Editing a Minibinder Against a YCII-Related Domain

The target is a YCII-related domain-containing protein from Chlorellaceae, possibly a single domain of it: MQASAASGNTYHVLQYKFVPDMETKRAPVRQAHLDYLKNLADEKKLAMGGALVEPLDSSLLIFRNISKEEVEKIAVEDPYTKGDLVAEWTVRRYMRVVGDAE

The starting design is an 82-residue minibinder: GEEEEEEEEERDRRFMEWLLAGYEKLLAQPYSEEELEKIRKAARSMVAKREGSEEYLRRIDEKYEEEMARRRRRGSSSSSSQ

Structure prediction before any mutation:
Amino acid sequence: MQASAASGNTYHVLQYKFVPDMETKRAPVRQAHLDYLKNLADEKKLAMGGALVEPLDSSLLIFRNISKEEVEKIAVEDPYTKGDLVAEWTVRRYMRVVGDAE
Amino acid sequence: GEEEEEEEEERDRRFMEWLLAGYEKLLAQPYSEEELEKIRKAARSMVAKREGSEEYLRRIDEKYEEEMARRRRRGSSSSSSQ
Repeated sequence: MQASAASGNTYHVLQYKFVPDMETKRAPVRQAHLDYLKNLADEKKLAMGGALVEPLDSSLLIFRNISKEEVEKIAVEDPYTKGDLVAEWTVRRYMRVVGDAE
Repeated sequence: GEEEEEEEEERDRRFMEWLLAGYEKLLAQPYSEEELEKIRKAARSMVAKREGSEEYLRRIDEKYEEEMARRRRRGSSSSSSQ
């Protein structure tokens, strides 16, 4: 197990709060969003991404080794944001204490 | 500058193309007419504010009408091709 401070990685958490009826409303752009996230994961920028369900009302996306400003640009360009499916989003620095999220 | 504007315009066009491709795939799914109308409305609202959206609005509506026509043919007697 590797301590996060010793590894030198930096992390930011992007949180989305979704609009009501997200499951129906996201349908036209859901695949675009998944493709967008896959590209970010392939680039090693997105360490873990997912949605909170029951109900489907929010998302958590964990990024590594990119600036807060870059994460904010990623949020603005997300197909979900462009589609007005995100009521609000926030980005905060995240200190990884445990877990392997490479 | 001009480079950033060109990149933004390309990203908007890409978004609208992604949306349309996804929308077309949804029309093949067994959604009810009520569900398809909600999806069409959502798709239209996502593109309507963007520059160059007129083509995409027309294509969204066109694909919707094509699917509704297909369902009307499927809903009539299956042996009545004329």

The site on the target comprises Thr24, Lys25, Ala27, Ala32, Glu77, Pro79, Lys82 and Gly83 in helices, and Pro28, Val29, Asp84 and Leu85 in loops. The binder meets it with its first two helices and the loop after the second. All structures and binding outcomes here are computed, not measured. Each design is made from the best one so far, the incumbent, and compared with it.

Binder Arg11, in helix 1, grazes target Glu77 and Lys82. What does p.Arg11Tyr do?

Prediction: binding is essentially unchanged, and the starting design remains the incumbent. The tyrosine lies against both target residues and hydrogen-bonds to Glu77, while binder Arg50 no longer sits near the like charge of target Lys82. Contacts that look attractive need not add up to a gain.

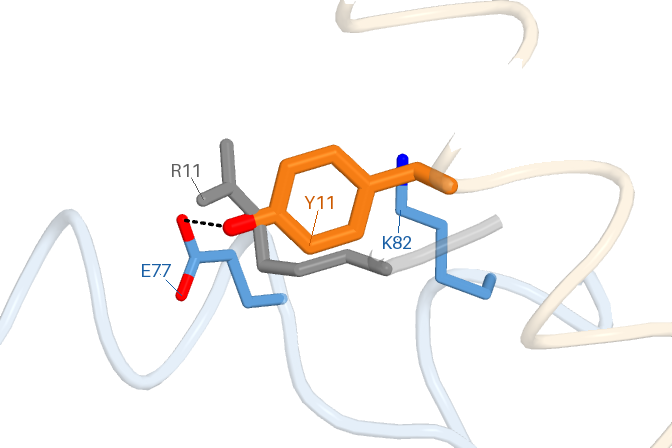
The p.Arg11Tyr edit beside target Glu77 and Lys82, with the old side chain in gray, the new one in orange and target residues in blue. In every panel, a dashed line is a polar contact in that particular model; the discussion ignores those that don't recur across predictions.

Binder Ala28 in helix 1 and Arg73 in helix 3 have no lasting contact with the target. How does p.Ala28Ser/p.Arg73Ala fare?

Prediction: it outperforms the starting design in silico and becomes the incumbent. Neither new residue engages the target, so the contacts do not explain the gain, and neither edit can be credited alone.

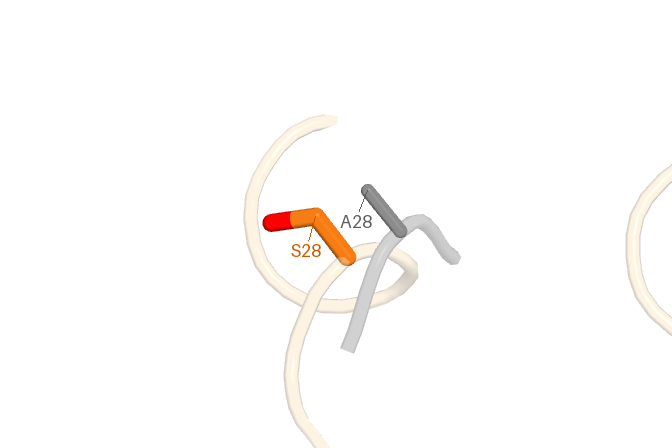
The p.Ala28Ser edit, with no target residue near enough to draw.

Binder Lys38, in helix 2, brushes target Thr24. What follows from p.Lys38Arg?

Prediction: the edit is neutral and is not kept. Arginine makes the same light contact, as might be expected when one long, positive side chain replaces another.

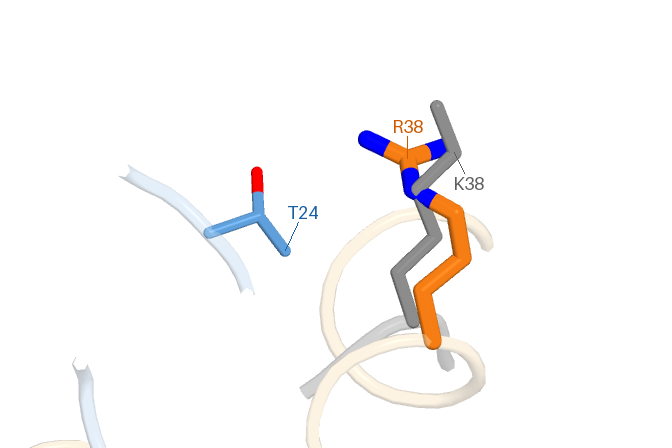
The p.Lys38Arg edit beside target Thr24.

In helix 1, binder Phe15 rests against target Val29, Pro79, Lys82 and Gly83, and binder Tyr23 just reaches target Pro28. What about p.Phe15Tyr/p.Tyr23Asp?

Prediction: the pair is expected to hurt, so the incumbent stands. Tyr15 still lies against target Val29, Pro79 and Lys82 and hydrogen-bonds to the backbone of Pro79 and Gly83, but binder Asp23 makes no lasting contact. Salt bridges from binder Arg11 to target Glu77 and from binder Asp12 to target Lys82 disappear, as does the contact of binder Trp18 with target Pro79. Accommodating the hydroxyl may disturb its neighbours, though the aspartate could equally be responsible.

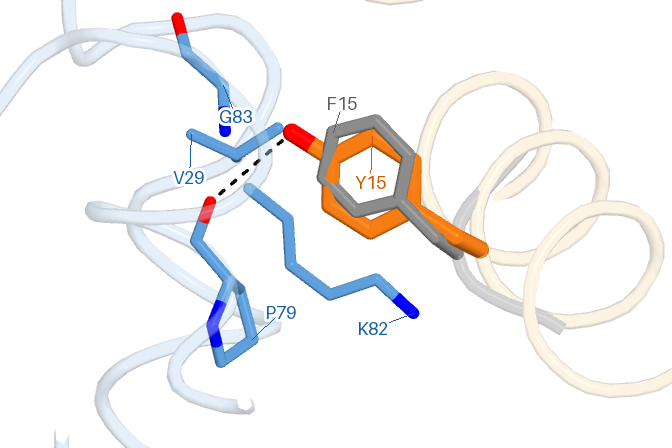
The p.Phe15Tyr edit among target Val29, Pro79, Lys82 and Gly83.

Binder Phe15 is thus still in place between target Val29, Pro79, Lys82 and Gly83. What happens with p.Phe15Arg alone?

Prediction: the edit is strongly deleterious and is discarded. The binder can no longer be placed reliably on the target, so there are no new contacts to read. The likely cause is the loss of a nonpolar ring from a largely nonpolar patch, with a positive charge arriving next to target Lys82.

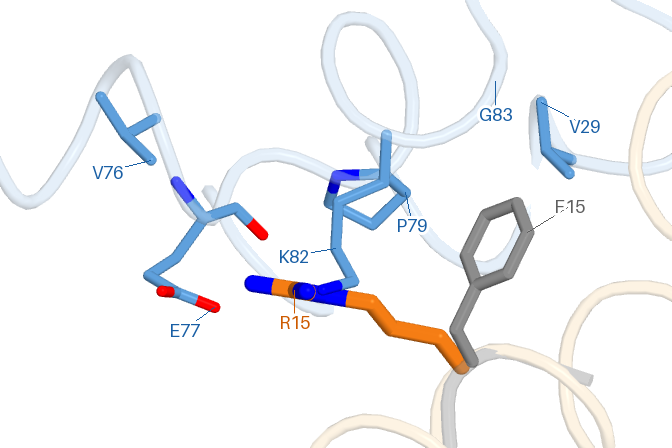
The p.Phe15Arg variant laid onto the earlier design's pose, near target Val29, Pro79, Lys82 and Gly83.

Binder Trp18, in helix 1, leans on target Ala32 and Pro79. Where does p.Trp18Ile lead?

Prediction: binding is improved, and this design is the new incumbent. Isoleucine only skims target Pro28 and Ala32. Binder Asp12 loses its salt bridge to target Lys82, binder Ala43 eases off target Pro28, and binder Arg50 escapes its like-charge approach to Lys82. A smaller nonpolar side chain may let the helix settle more comfortably, but the contacts alone do not establish why.

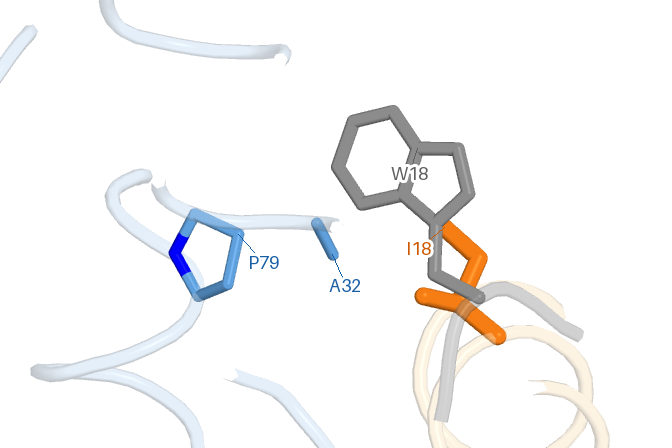
The p.Trp18Ile edit beside target Ala32 and Pro79.

Binder Ile18 now lightly meets target Pro28 and Ala32, and binder Ala43, in helix 2, grazes that same proline. What comes of p.Ile18Tyr/p.Ala43Ile?

Prediction: the pair greatly destabilizes the complex and is dropped. Binder Ile43 presses against target Pro28, while binder Tyr18 finds no stable partner. Both edits add bulk and might hold the helices away from the target, but their effects cannot be separated.

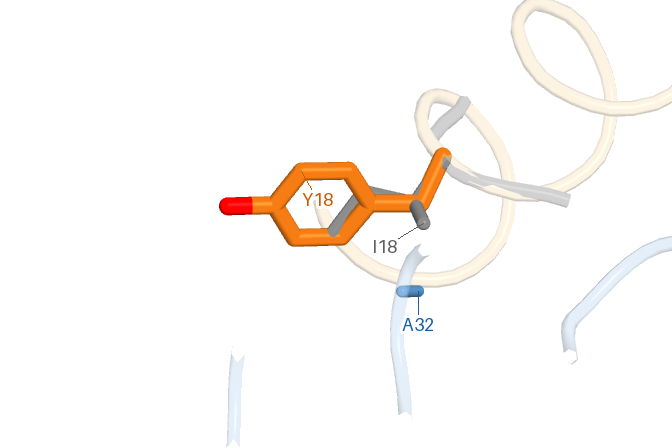
The p.Ile18Tyr edit near target Ala32.

In the incumbent, binder Lys38 lies against target Thr24. How does p.Lys38His compare?

Prediction: it underperforms in silico and is set aside. Histidine makes only a glancing contact with the threonine. Being shorter and mostly uncharged, it may lack the reach or the charge that lysine and arginine share.

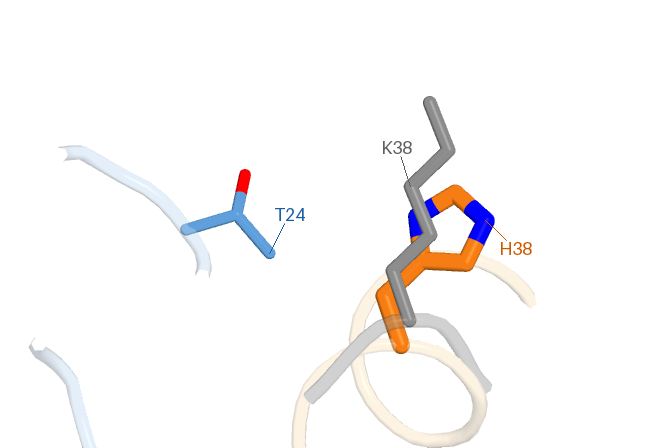
The p.Lys38His edit beside target Thr24.

Binder Tyr23 brushes target Pro28, and binder Tyr31, in the loop after helix 1, brushes target Ala27. What is the effect of p.Tyr23Ile/p.Tyr31Met?

Prediction: binding is reduced, and both tyrosines stay. Binder Ile23 keeps a faint contact with the proline, binder Met31 has none that lasts, and binder Leu19 comes away from target Val29. One of the rings may help position helix 1, though the paired edit cannot tell us which.

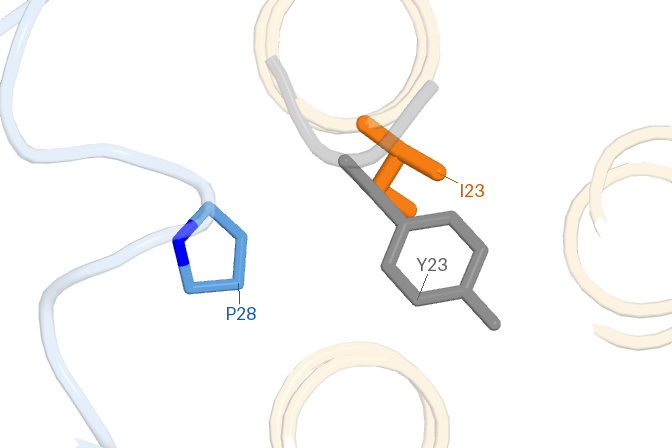
The p.Tyr23Ile edit beside target Pro28.

Binder Lys38 still rests on target Thr24. What does p.Lys38Arg do now that the binder carries Ile18?

Prediction: once again the edit is neutral, and lysine is retained. Arginine touches the threonine more lightly at no evident cost, so close packing here is probably not the whole story.

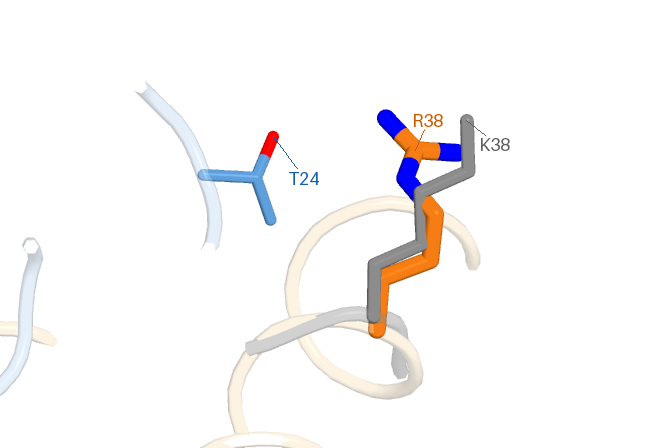
The p.Lys38Arg edit in the Ile18 background, beside target Thr24.

Suppose the same binder lysine, lying against target Thr24, undergoes p.Lys38Ser. What then?

Prediction: this edit is expected to hurt and is not carried forward. Serine hardly reaches the threonine, and neighbouring binder Ile39 loses its hold on target Pro28. Taken with histidine and arginine, this suggests a preference for a long, positive side chain, although length and charge have not been tested apart.

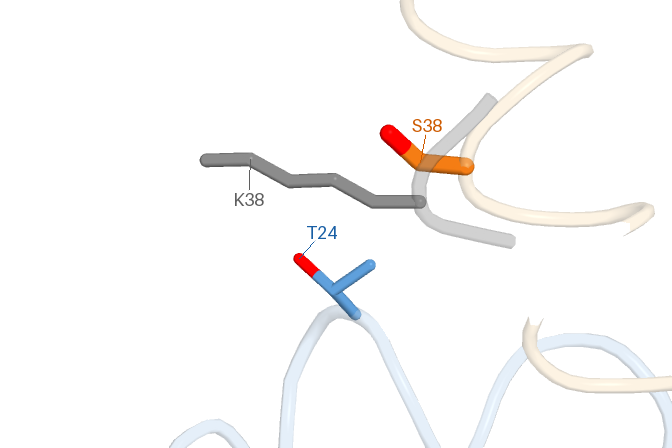
The p.Lys38Ser edit beside target Thr24.

Binder Gly22, in helix 1, sits just within reach of target Pro28, while binder Met46, in helix 2, nestles against target Val29, Gly83 and Leu85. How does p.Gly22Ala/p.Met46Leu fare?

Prediction: it underperforms the incumbent by a wide margin in silico and is rejected. No dependable bound arrangement emerges. Branched leucine may fit poorly where flexible methionine lay, or the added methyl at binder position 22 may crowd the proline. Edits that look conservative can be costly in a close fit.

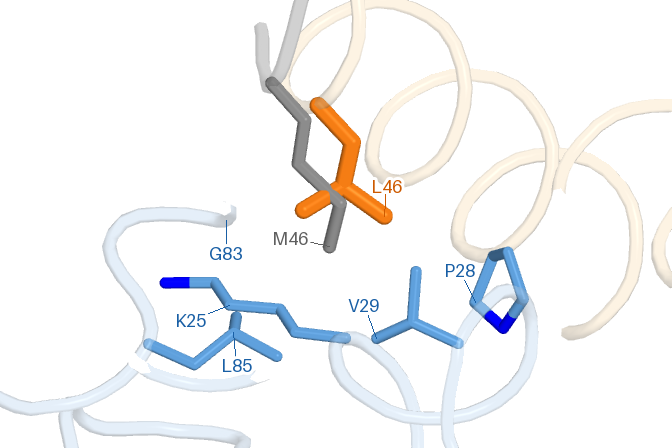
The p.Met46Leu edit among target Lys25, Pro28, Val29, Gly83 and Leu85.

Binder Arg11 lies near the like charge of target Lys82, and binder Met46 still contacts target Val29, Gly83 and Leu85. What do we expect of p.Arg11Asn/p.Met46Lys?

Prediction: binding is sharply reduced, and the incumbent holds. The binder's position on the target is again uncertain. A charge placed among nonpolar groups is the more plausible cause, since binder position 11 tolerated tyrosine earlier, but asparagine was never tested alone.

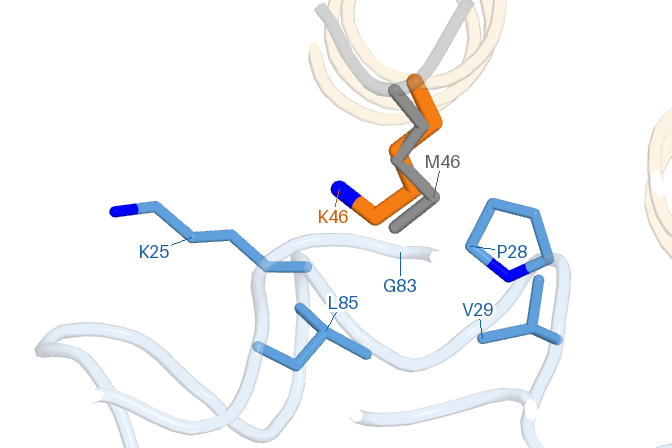
The p.Met46Lys edit among target Lys25, Pro28, Val29, Gly83 and Leu85.

In the loop after helix 2, binder Lys49 forms a salt bridge with target Asp84, and binder Arg50 hydrogen-bonds to the backbone of target Lys82. What does p.Lys49Tyr/p.Arg50Ala bring?

Prediction: the pair is strongly deleterious and is left behind. Tyrosine lies against the aspartate but cannot pair with its charge, and alanine makes no lasting contact. Binder Asp12 regains its salt bridge to target Lys82 and binder Met46 reaches target Pro28, while binder Ile39 leaves target Ala27. The loop's polar links probably anchor this end of the interface, though their separate worth is unknown.

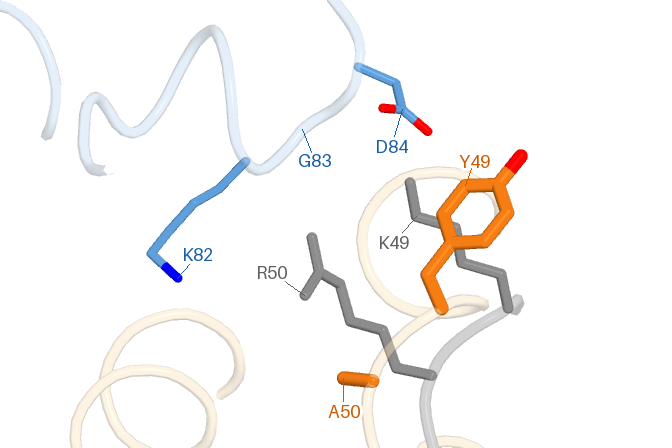
The p.Lys49Tyr/p.Arg50Ala edits beside target Lys82, Gly83 and Asp84.

Binder Glu35, in helix 2, makes a passing contact with target Thr24. What is the result of p.Glu35Lys?

Prediction: binding is about the same, so glutamate stays. The lysine does not engage the target, and this peripheral position seems indifferent to the reversal of charge.

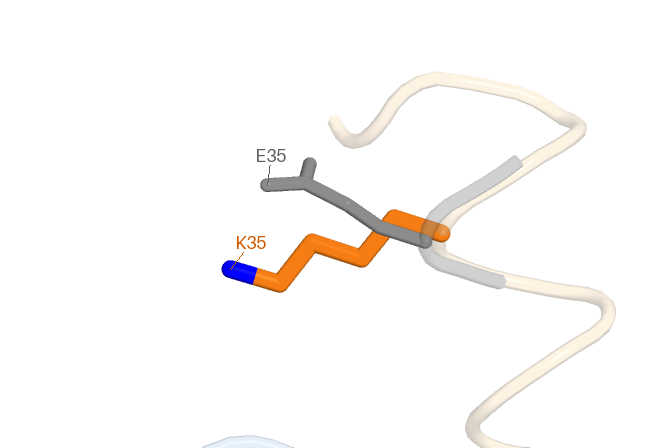
The p.Glu35Lys edit, with no target residue close enough to show.

Binder Leu19, in helix 1, sits against target Val29. How does p.Leu19Val turn out?

Prediction: the edit stabilizes the complex and enters the incumbent. Valine itself only skims target Pro28 and Val29, but binder Ala43 and Met46 now both bear on Pro28. Trimming a side chain on helix 1 may allow helix 2 to seat more closely.

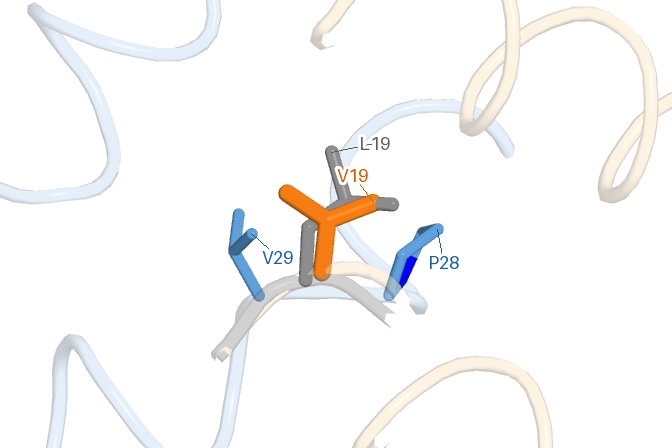
The p.Leu19Val edit beside target Pro28 and Val29.

Binder Glu55, in helix 3, has no persistent contact with the target. What about p.Glu55Asp?

Prediction: the edit is neutral and is not adopted. Aspartate keeps the charge and likewise stays clear of the target, leaving little reason for a difference.

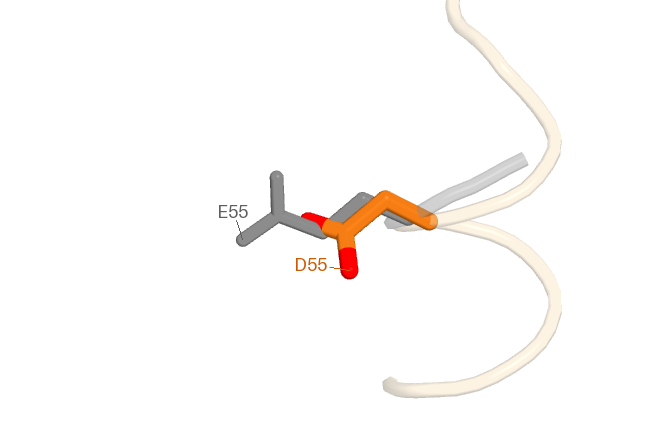
The p.Glu55Asp edit, with no target residue in drawing range.

In the current incumbent, binder Tyr31 no longer holds any contact with the target. What does p.Tyr31Lys do?

Prediction: binding is effectively unchanged, and the incumbent stays. Lysine makes no contact either. This tolerance hints that position 23 mattered more in p.Tyr23Ile/p.Tyr31Met, although both the substitution and the background differ.

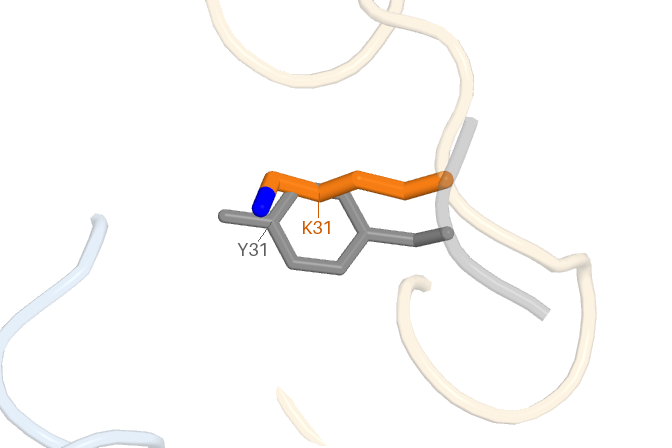
The p.Tyr31Lys edit, with no target residue nearby to draw.

The best design overall carries p.Trp18Ile/p.Leu19Val/p.Ala28Ser/p.Arg73Ala. It far outperforms the starting design in silico, and its interface is predicted with confidence. Its sequence is: GEEEEEEEEERDRRFMEIVLAGYEKLLSQPYSEEELEKIRKAARSMVAKREGSEEYLRRIDEKYEEEMARRRARGSSSSSSQ

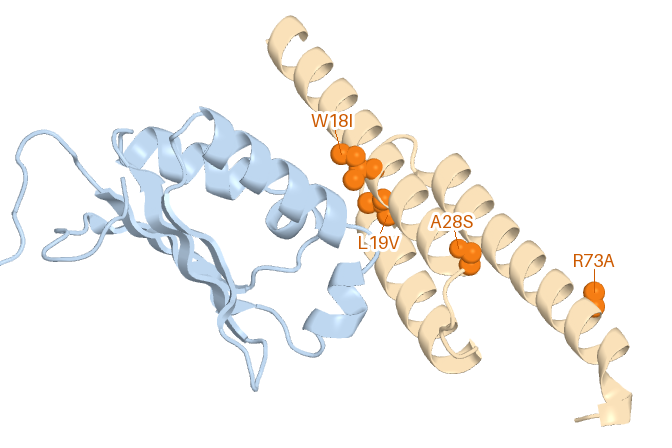
The whole final complex, with the target in pale blue, the binder in pale orange and the side chains that differ from the start as orange spheres.

What, then, does this target want from a binder? The predictions favor a closely fitted nonpolar centre. Binder Phe15 supplies an uncharged ring against target Val29, Pro79, Lys82 and Gly83, and binder Met46 a flexible nonpolar chain against target Pro28, Val29, Gly83 and Leu85. Binder Leu26 and Ile39 cover target Ala27 and Pro28, while the small binder residues Ala42 and Ala43 meet target Lys25 and Pro28 respectively. At binder positions 18 and 19, the more compact isoleucine and valine are preferred to tryptophan and leucine.

Around that centre, the predictions favor lysine or arginine at binder position 38, and keeping the loop pair in which binder Lys49 bridges to target Asp84 and binder Arg50 bonds to the backbone of target Lys82. They argue against a positive charge at binder position 15 and against histidine or serine at 38. On the weaker evidence of paired edits, they also discourage replacing binder Met46 or Tyr23 and adding bulk at Ile18, Gly22 or Ala43. Extra contacts are no guarantee of better predicted binding here, where overall fit appears to count for more.